# Review of a minibinder against a TF-B3 domain-containing protein from Fagales

Target sequence: MEEETAAWILASMKNPNLLNELRKRETPQDLPPVQKLDGIIGQCSQLYEKVLTPSDTNSDLARLLFNTQFAVTSLLPLLNEDENPIDGIGVTVYDLNGKEFQMMFKFWASKYYVLTQGWMAFCRDHDISNKDIVKLQMFRHLKTRRLCFVISTVKTTN

Starting binder sequence: QPPLSEMSEEERDEVLSPVNADFLREFEAALEAAVGGSLSEEEREDVTMAAADEFLVAFAASQ

This is the structural model for those sequences.
């Protein structure tokens, strides 16, 4: 253990709130298990978390925008050689109850990756809006070999 | 051109994607000219995403 780490641990013993914050940072970030998906989740991305913006929940725009760095480093490596986001990739999205939504994962505006062509149906079904939080992981379905997401939502509107 | 609300989602993507690409090209050029290297890449991306969000919402409202 490096001296900086040891010193930090000793200081945190004097401040229990600091220890609690450190433990939160180190908490596993996978989504809760979905029974319908038990045993069928293959290669899986890191968890993506986003506070939804006005454009993400606008019914005329109808898409979820990913942070570009995250998409490039954590989503694109899961794609098969025949899957091209420029053309669009059909995906199955599951909610935490196992309900299925069909969407398109695609490269958009010459810069971004998005979920579209079904995103607003998901939003309506989950009653989500601006400032709500989505948490998601992309995965390869072991039986069908389809590209999939599991998406959970957290209401933050008060 | 018909209102966005009357288009299929695929038609909206065909309209919105190039419009946003044009905005981004102009915004990124203006941002580089105004601040150059004084912002980190992450800061520039954050500002650009926020600007694109506001642009798209305004564009949709004008349709």
């Amino acid at each position: 253990m490096e001296e900086e780490t040891a010193a930090w641990i000793l200081a945190s013993m004097k401040n229990p709130n600091l220890l609690n914050e450190l433990r939160k940072r180190e908490t596993p970030q996978d989504l809760p298990p979905v029974q319908k998906l038990d045993g069928i989740i293959g290669q899986c991305s890191q968890l993506y978390e986003k506070v939804l913006t006005p454009s993400d929940t606008n019914s005329d725009l109808a898409r979820l925008l990913f942070n570009t760095q995250f998409a490039v480093t954590s989503l694109l490596p899961l794609l098969n050689e025949d899957e091209n986001p420029i053309d669009g990739i059909g995906v199955t999205v599951y909610d935490l109850n196992g309900k299925e939504f069909q969407m398109m994962f695609k490269f958009w505006a010459s810069k971004y990756y998005v979920l579209t062509q079904g995103w607003m149906a998901f939003c309506r079904d989950h009653d989500i809006s601006n400032k709500d939080i989505v948490k998601l992981q992309m995965f390869r379905h072991l039986k069908t070999r389809r590209l999939c997401f599991v998406i959970s939502t957290v209401k933050t509107t008060n | 051109q018909p209102p966005l609300s009357e288009m299929s989602e695929e038609e909206r993507d065909e309209v919105l994607s190039p419009v946003n690409a044009d905005f981004l090209r102009e915004f990124e050029a203006a941002l580089e000219a105004a601040v150059g290297g004084s912002l980190s890449e992450e800061e520039r991306e954050d500002v650009t995403m926020a600007a694109a969000d506001e642009f798209l919402v305004a564009f949709a409202a004008s349709q």

All structures and binding effects here are model predictions, and experiments might show something different.

## The first helix and the loop before it

The first candidate changes Glu28 to Lys in the binder's first helix and is predicted to bind worse than the starting design. Glu28 forms a salt bridge with target Lys111, whereas the lysine pairs with target Asp60 in a different binding pose. Reversing the charge probably disfavors the original arrangement. The starting design remains the template, the best design so far, from which each candidate is made and against which it is judged.

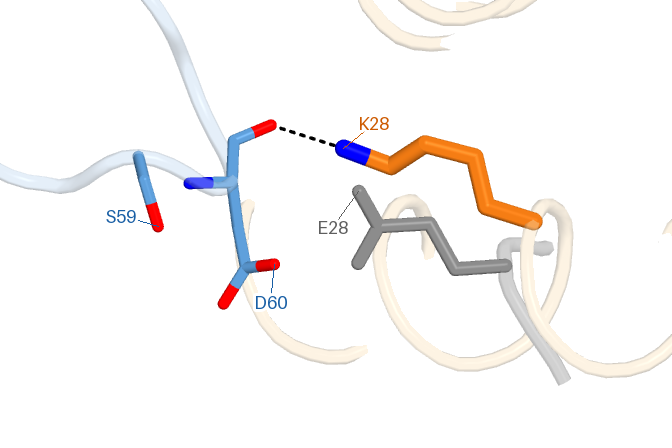
Glu28 to Lys, with the old binder laid onto the new pose, the old side chain in gray, the new one in orange, and target Ser59 and Asp60 in blue. Throughout, dashed lines are the polar contacts of just the one model drawn; the text follows the consensus of the predictions, so the two can differ.

Leu4 to His, in the binder's opening loop, is predicted to bind far worse. Leu4 rests against target Asp60, and with histidine the binder has no reliable placement. A rigid, polar ring may fit poorly here, though that contact hardly explains so large an effect.

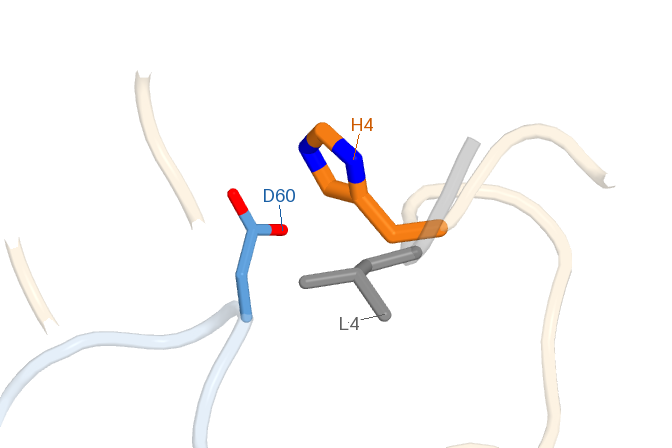
Leu4 to His, overlaid on the template's pose beside target Asp60.

With Glu10 to Asn in the first helix, the candidate is predicted to bind worse. Glu10 only grazes target Gln117, and asparagine is similarly marginal against Gln117 and Lys106. Binder Met49 even gains packing on target Leu65, so the contacts leave the decline unexplained.

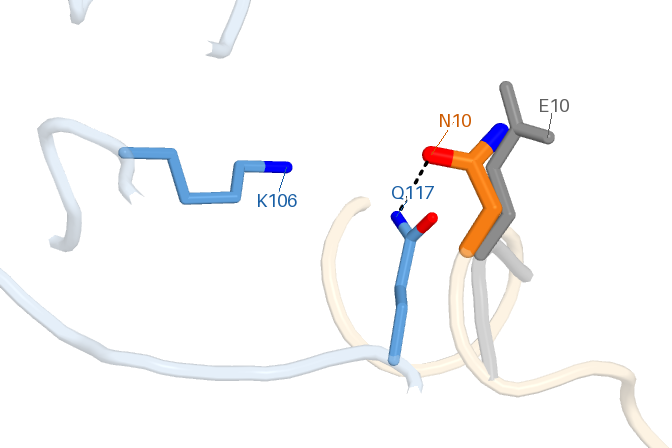
Glu10 to Asn, with target Lys106 and Gln117.

Changing Arg12 to Met in the same helix gives a candidate predicted to bind far worse. Arginine donates a hydrogen bond to the backbone of target Ser59. Methionine is also long and flexible, but has neither a donor group nor a positive charge, which may be why no dependable pose emerges.

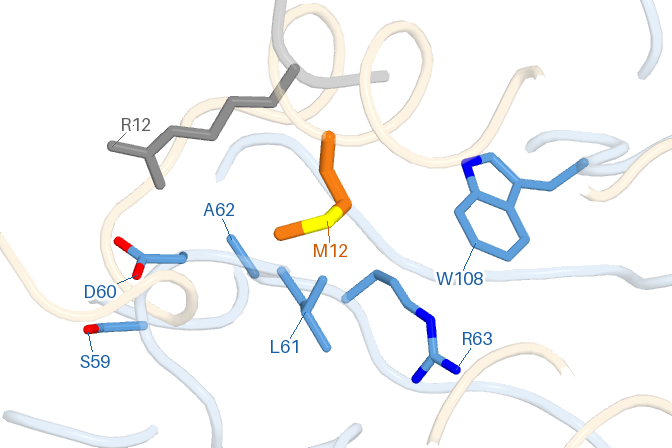
Arg12 to Met on the template's pose, with target Ser59 through Arg63 and Trp108.

One position along, Asp13 to Ser is predicted to bind worse. The aspartate makes a salt bridge with target Lys106, hydrogen bonds to Thr116 and Gln117, and packs against Thr116. Serine trades this network for a hydrogen bond to target Trp108, while binder Arg12 gains contact with target Asp60. These gains apparently cannot make up for the missing carboxylate.

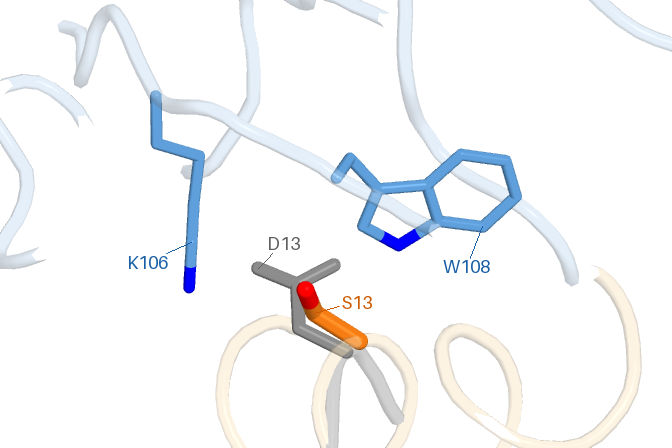
Asp13 to Ser near target Lys106 and Trp108, with the old binder laid onto the new pose.

## The contacts at target Ser55 and Lys111

In the binder's second helix, Asp53 to Tyr is predicted to bind far worse. Asp53 hydrogen bonds to target Thr53 and to both the side chain and backbone of Ser55, at the start of a short helix. A small carboxylate suits such a cluster of donors. The bulky tyrosine probably cannot reproduce that geometry, and the candidate finds no convincing pose.

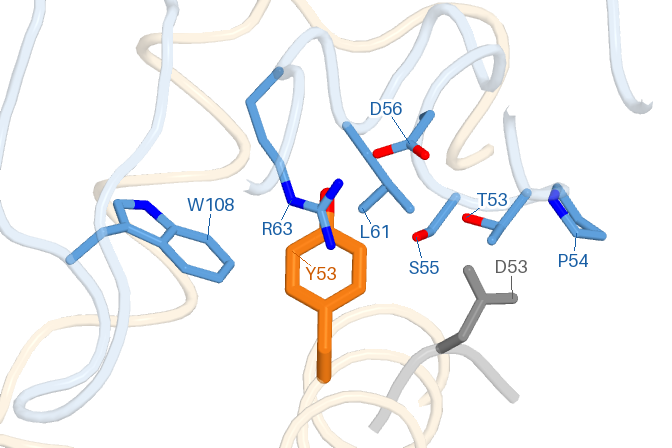
Asp53 to Tyr on the template's pose, with target Thr53 through Asp56, Leu61, Arg63 and Trp108.

The candidate carrying Leu24 to Lys in the first helix is also predicted to bind far worse. Leucine lies against target Lys111 and Tyr112. Lysine keeps the tyrosine contact but brings its positive charge close to Lys111, making repulsion a likely cause. Binder Ala60 also loses contact with target Leu61.

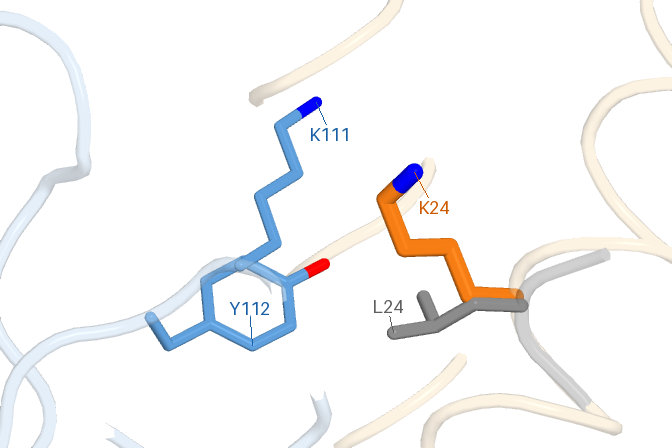
Leu24 to Lys beside target Lys111 and Tyr112, with the old binder laid onto the new pose.

## The target's Ser59 loop and the interface margin

Arg12 to Lys, in the first helix, is predicted to bind better. Lysine preserves the hydrogen bond to the backbone of target Ser59 and adds packing against Asp60. Elsewhere, binder Glu9 gains contact with target Ala62, and binder Leu16 with target Trp108. The slimmer side chain may let the helix settle more closely while retaining a charged donor. This candidate becomes the template, so Lys12 carries forward.

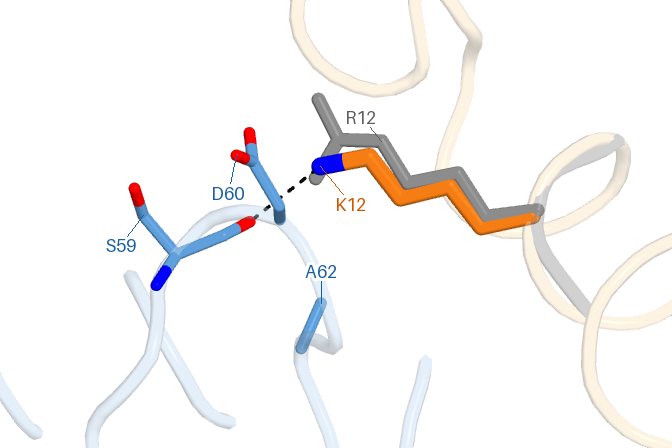
Arg12 to Lys with target Ser59, Asp60 and Ala62, the old binder laid onto the new pose.

On this template, Glu54 to Leu in the second helix is predicted to bind worse. Glutamate touches and hydrogen bonds to target Trp8, outside the main site, while leucine makes no persistent target contact. Losing that peripheral interaction may contribute, as may exposing a hydrophobic side chain to water.

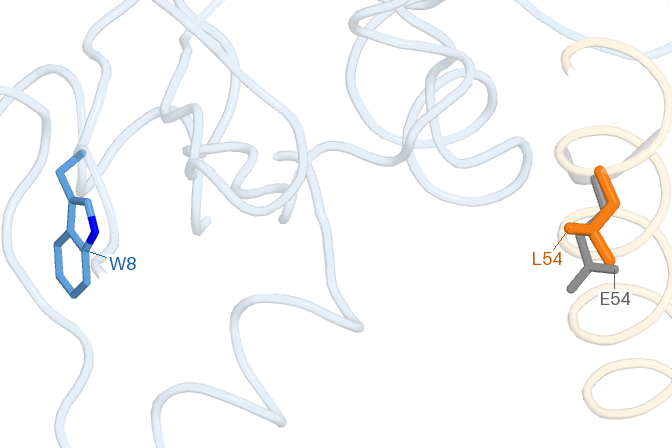
Glu54 to Leu, with target Trp8.

## The hydrophobic patch around target Trp108

Changing Asn20 to Leu in the first helix yields a design predicted to bind better. Asparagine sits against target Trp108 and Ala109, and leucine keeps those contacts while also reaching Tyr112. A nonpolar side chain plausibly suits this aromatic surface better than an amide, even though binder Met49 gives up its own contact with target Tyr112. The template now carries both Lys12 and Leu20.

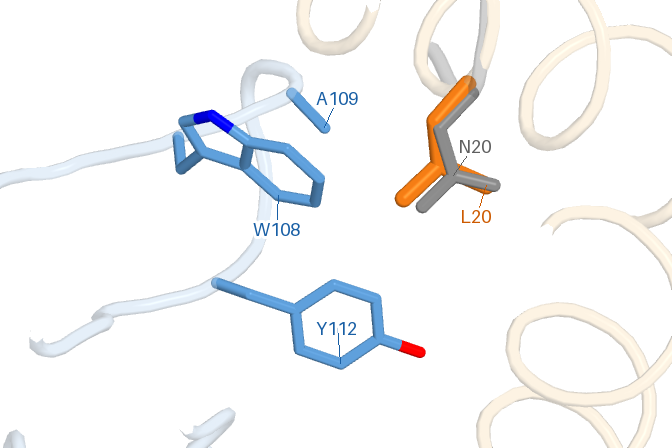
Asn20 to Leu, with target Trp108, Ala109 and Tyr112.

A helical turn earlier, Leu16 to Phe is predicted to bind about as well as the template. Either side chain contacts target Leu61 and Trp108. Binder Lys12 gains a salt bridge with target Asp60, and binder Val35 and Glu54 gain packing on target Met13 and Trp8, respectively. However, binder Asp13 loses its hydrogen bond to target Gln117. The changes seem to balance, and the template keeps Leu16.

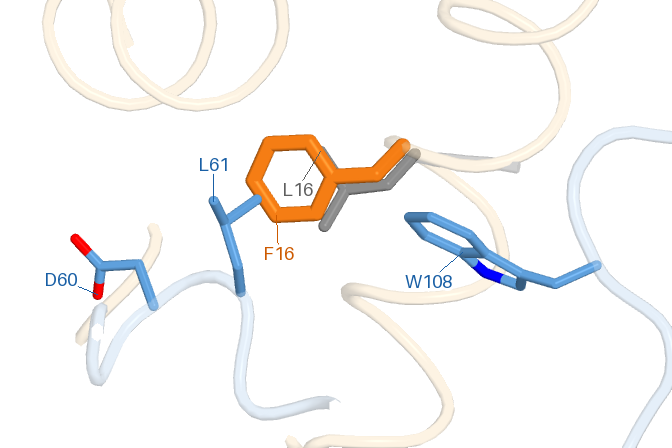
Leu16 to Phe near target Asp60, Leu61 and Trp108, with the old binder laid onto the new pose.

## Along the binding face of the first helix

Glu28 to Lys, now made alongside Lys12 and Leu20, is predicted to bind far worse. The replacement removes the acidic partner of target Lys111, and this time no credible pose appears. Its poor showing on both backgrounds suggests that a positive charge is unwelcome opposite that lysine.

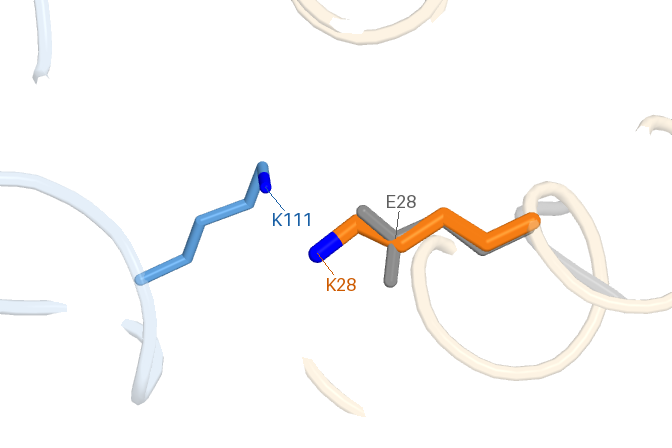
Glu28 to Lys, overlaid on the template's pose beside target Lys111.

With Lys12 to Ala, the candidate is predicted to bind far worse. The hydrogen bond to target Ser59 and the packing against Asp60 disappear, alanine makes no lasting contact, and the binder adopts a different pose. Taken with arginine, lysine and methionine, this suggests that position 12 needs both reach and a positively charged donor at its tip.

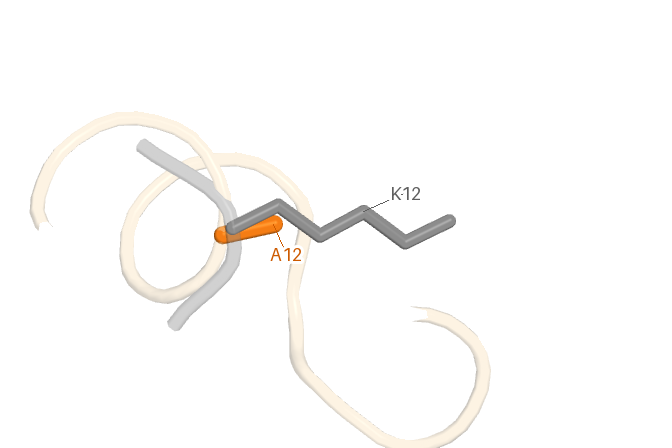
Lys12 to Ala, with the old binder laid onto the new pose and no target residue near enough to draw.

Leu20 to Lys is likewise predicted to bind far worse. Where leucine covers target Trp108, Ala109 and Tyr112, lysine leaves the binder without a well-defined placement. Since neutral asparagine is accommodated and leucine is preferred, the likely problem is burying a charge against a largely nonpolar patch.

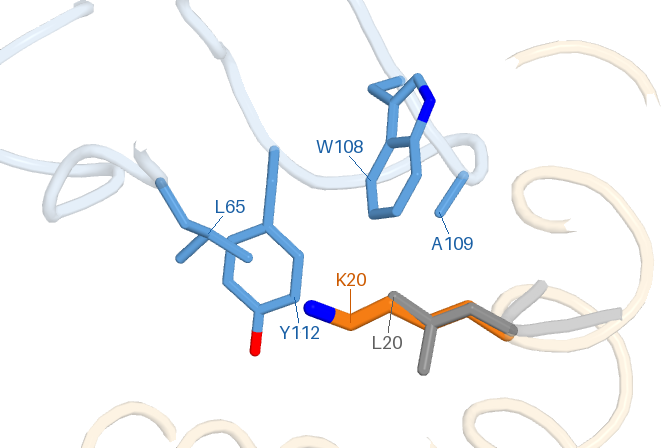
Leu20 to Lys on the template's pose, with target Leu65, Trp108, Ala109 and Tyr112.

## Along the binding face of the second helix

The replacement Met49 to Phe gives a candidate predicted to bind worse. In the template, methionine touches target Leu65 and Asn67. Phenylalanine keeps Leu65, loses Asn67 and reaches target Lys50, Phe66 and Tyr112, while binder Ala52 also picks up Tyr112. The broader contact does not account for the decline, although a rigid ring may fit less comfortably than flexible methionine.

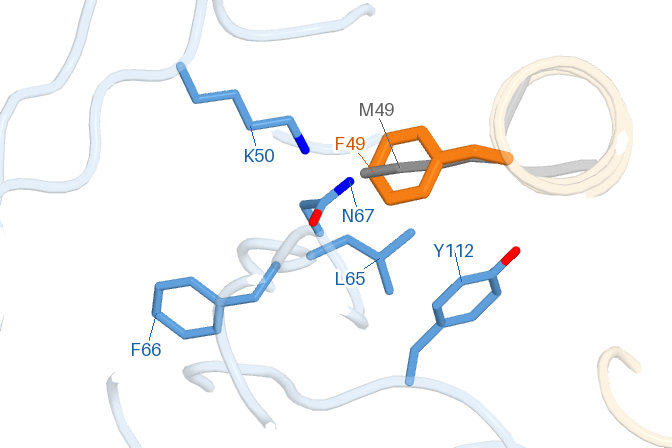
Met49 to Phe, with target Lys50, Leu65, Phe66, Asn67 and Tyr112.

Asp53 to Pro is predicted to bind far worse. Proline cannot supply aspartate's hydrogen bonds to target Thr53 and Ser55, and no trustworthy pose is found. It also tends to disrupt helices, so distortion of the binder may add to the loss.

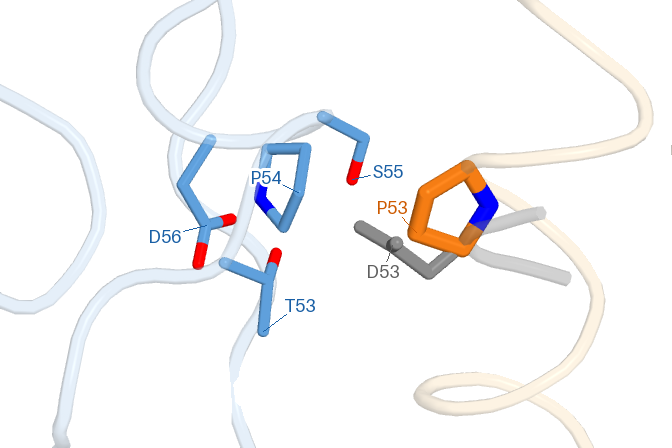
Asp53 to Pro on the template's pose, with target Thr53, Pro54, Ser55 and Asp56.

At the same position, Asp53 to Ile is also predicted to bind far worse. Isoleucine lies against target Pro54, Ser55 and Asn58 without the former hydrogen bonds, and the pose shifts. Binder Glu10, Lys12 and Glu28 gain interactions with target Gln117, Asp60 and Tyr112, respectively, but binder Asp13 separates from target Thr116, and binder Leu16 from target Leu61. The shared result for tyrosine, proline and isoleucine points to aspartate's hydrogen bonding as the feature that matters.

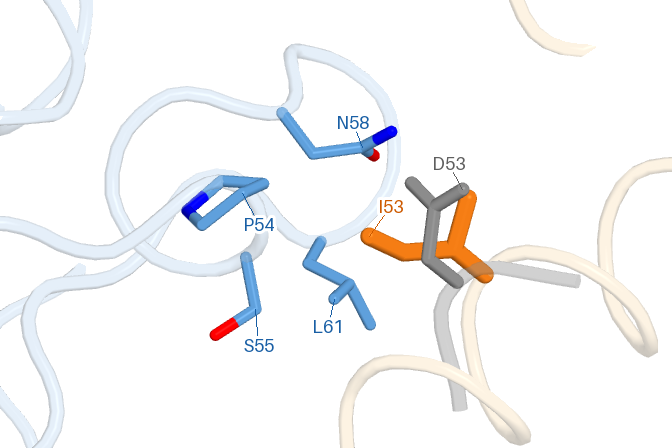
Asp53 to Ile with target Pro54, Ser55, Asn58 and Leu61, the old binder laid onto the new pose.

Changing Leu56 to Thr produces a candidate predicted to bind far worse. Leucine spans target Leu61 and Trp108, whereas the shorter, more polar threonine reaches only Leu61. In the first helix, binder Asp13 loses its hydrogen bond to target Gln117, and binder Leu16 and Leu20 lose packing on target Trp108 and Tyr112, respectively. Leu56 therefore appears to help seat both helices.

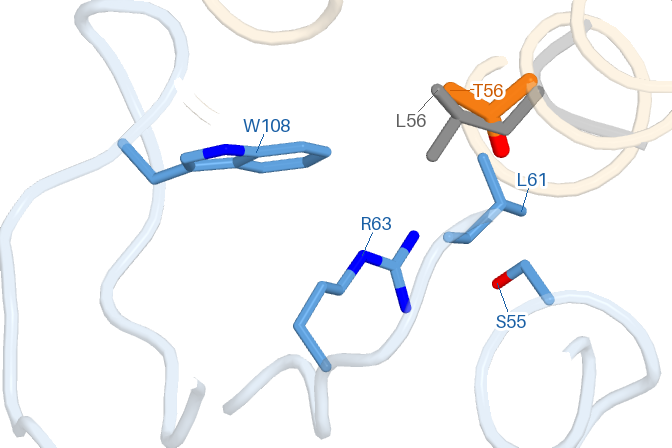
Leu56 to Thr, with target Ser55, Leu61, Arg63 and Trp108.

## The interface as a whole

The best design combines Arg12 to Lys with Asn20 to Leu. It is predicted to bind far better than the starting design, and its interface is modelled with confidence.

Final binder sequence: QPPLSEMSEEEKDEVLSPVLADFLREFEAALEAAVGGSLSEEEREDVTMAAADEFLVAFAASQ

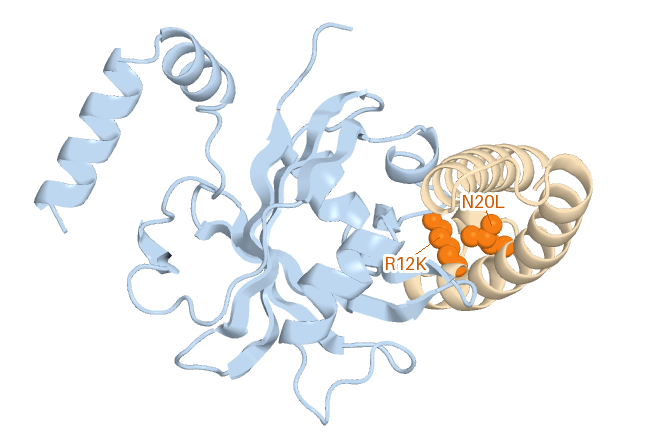
The whole final complex, with the target in pale blue, the binder in pale orange, and the changed side chains, Lys12 and Leu20, as orange spheres.

The predictions favor a hydrophobic binder face over target Leu61, Trp108, Ala109 and Tyr112, supplied here by leucines at positions 16, 20, 24 and 56. Position 16 also accepts phenylalanine, while nearby position 49 does better with methionine than with that ring. Lysine at 20 or 24 and threonine at 56 are strongly disfavored.

Around this face, the predictions favor specific polar partners: binder Asp53 for target Thr53 and Ser55, binder Asp13 for target Lys106, Thr116 and Gln117, and binder Glu28 for target Lys111. Position 12 calls for a long, positively charged donor to the backbone of target Ser59, with lysine ahead of arginine. Binder Glu9, Ser17 and Glu45 also make polar contacts, but no candidate tests them.

At the margins, binder Leu4, Glu10 and Glu54 are each preferred to the one alternative tried, so sparse contact does not make a position free to change. Above all, the predictions favor designs that avoid placing charge on the hydrophobic patch, bringing a positive side chain near target Lys111, or trading the hydrogen bonds of binder Asp53 for packing.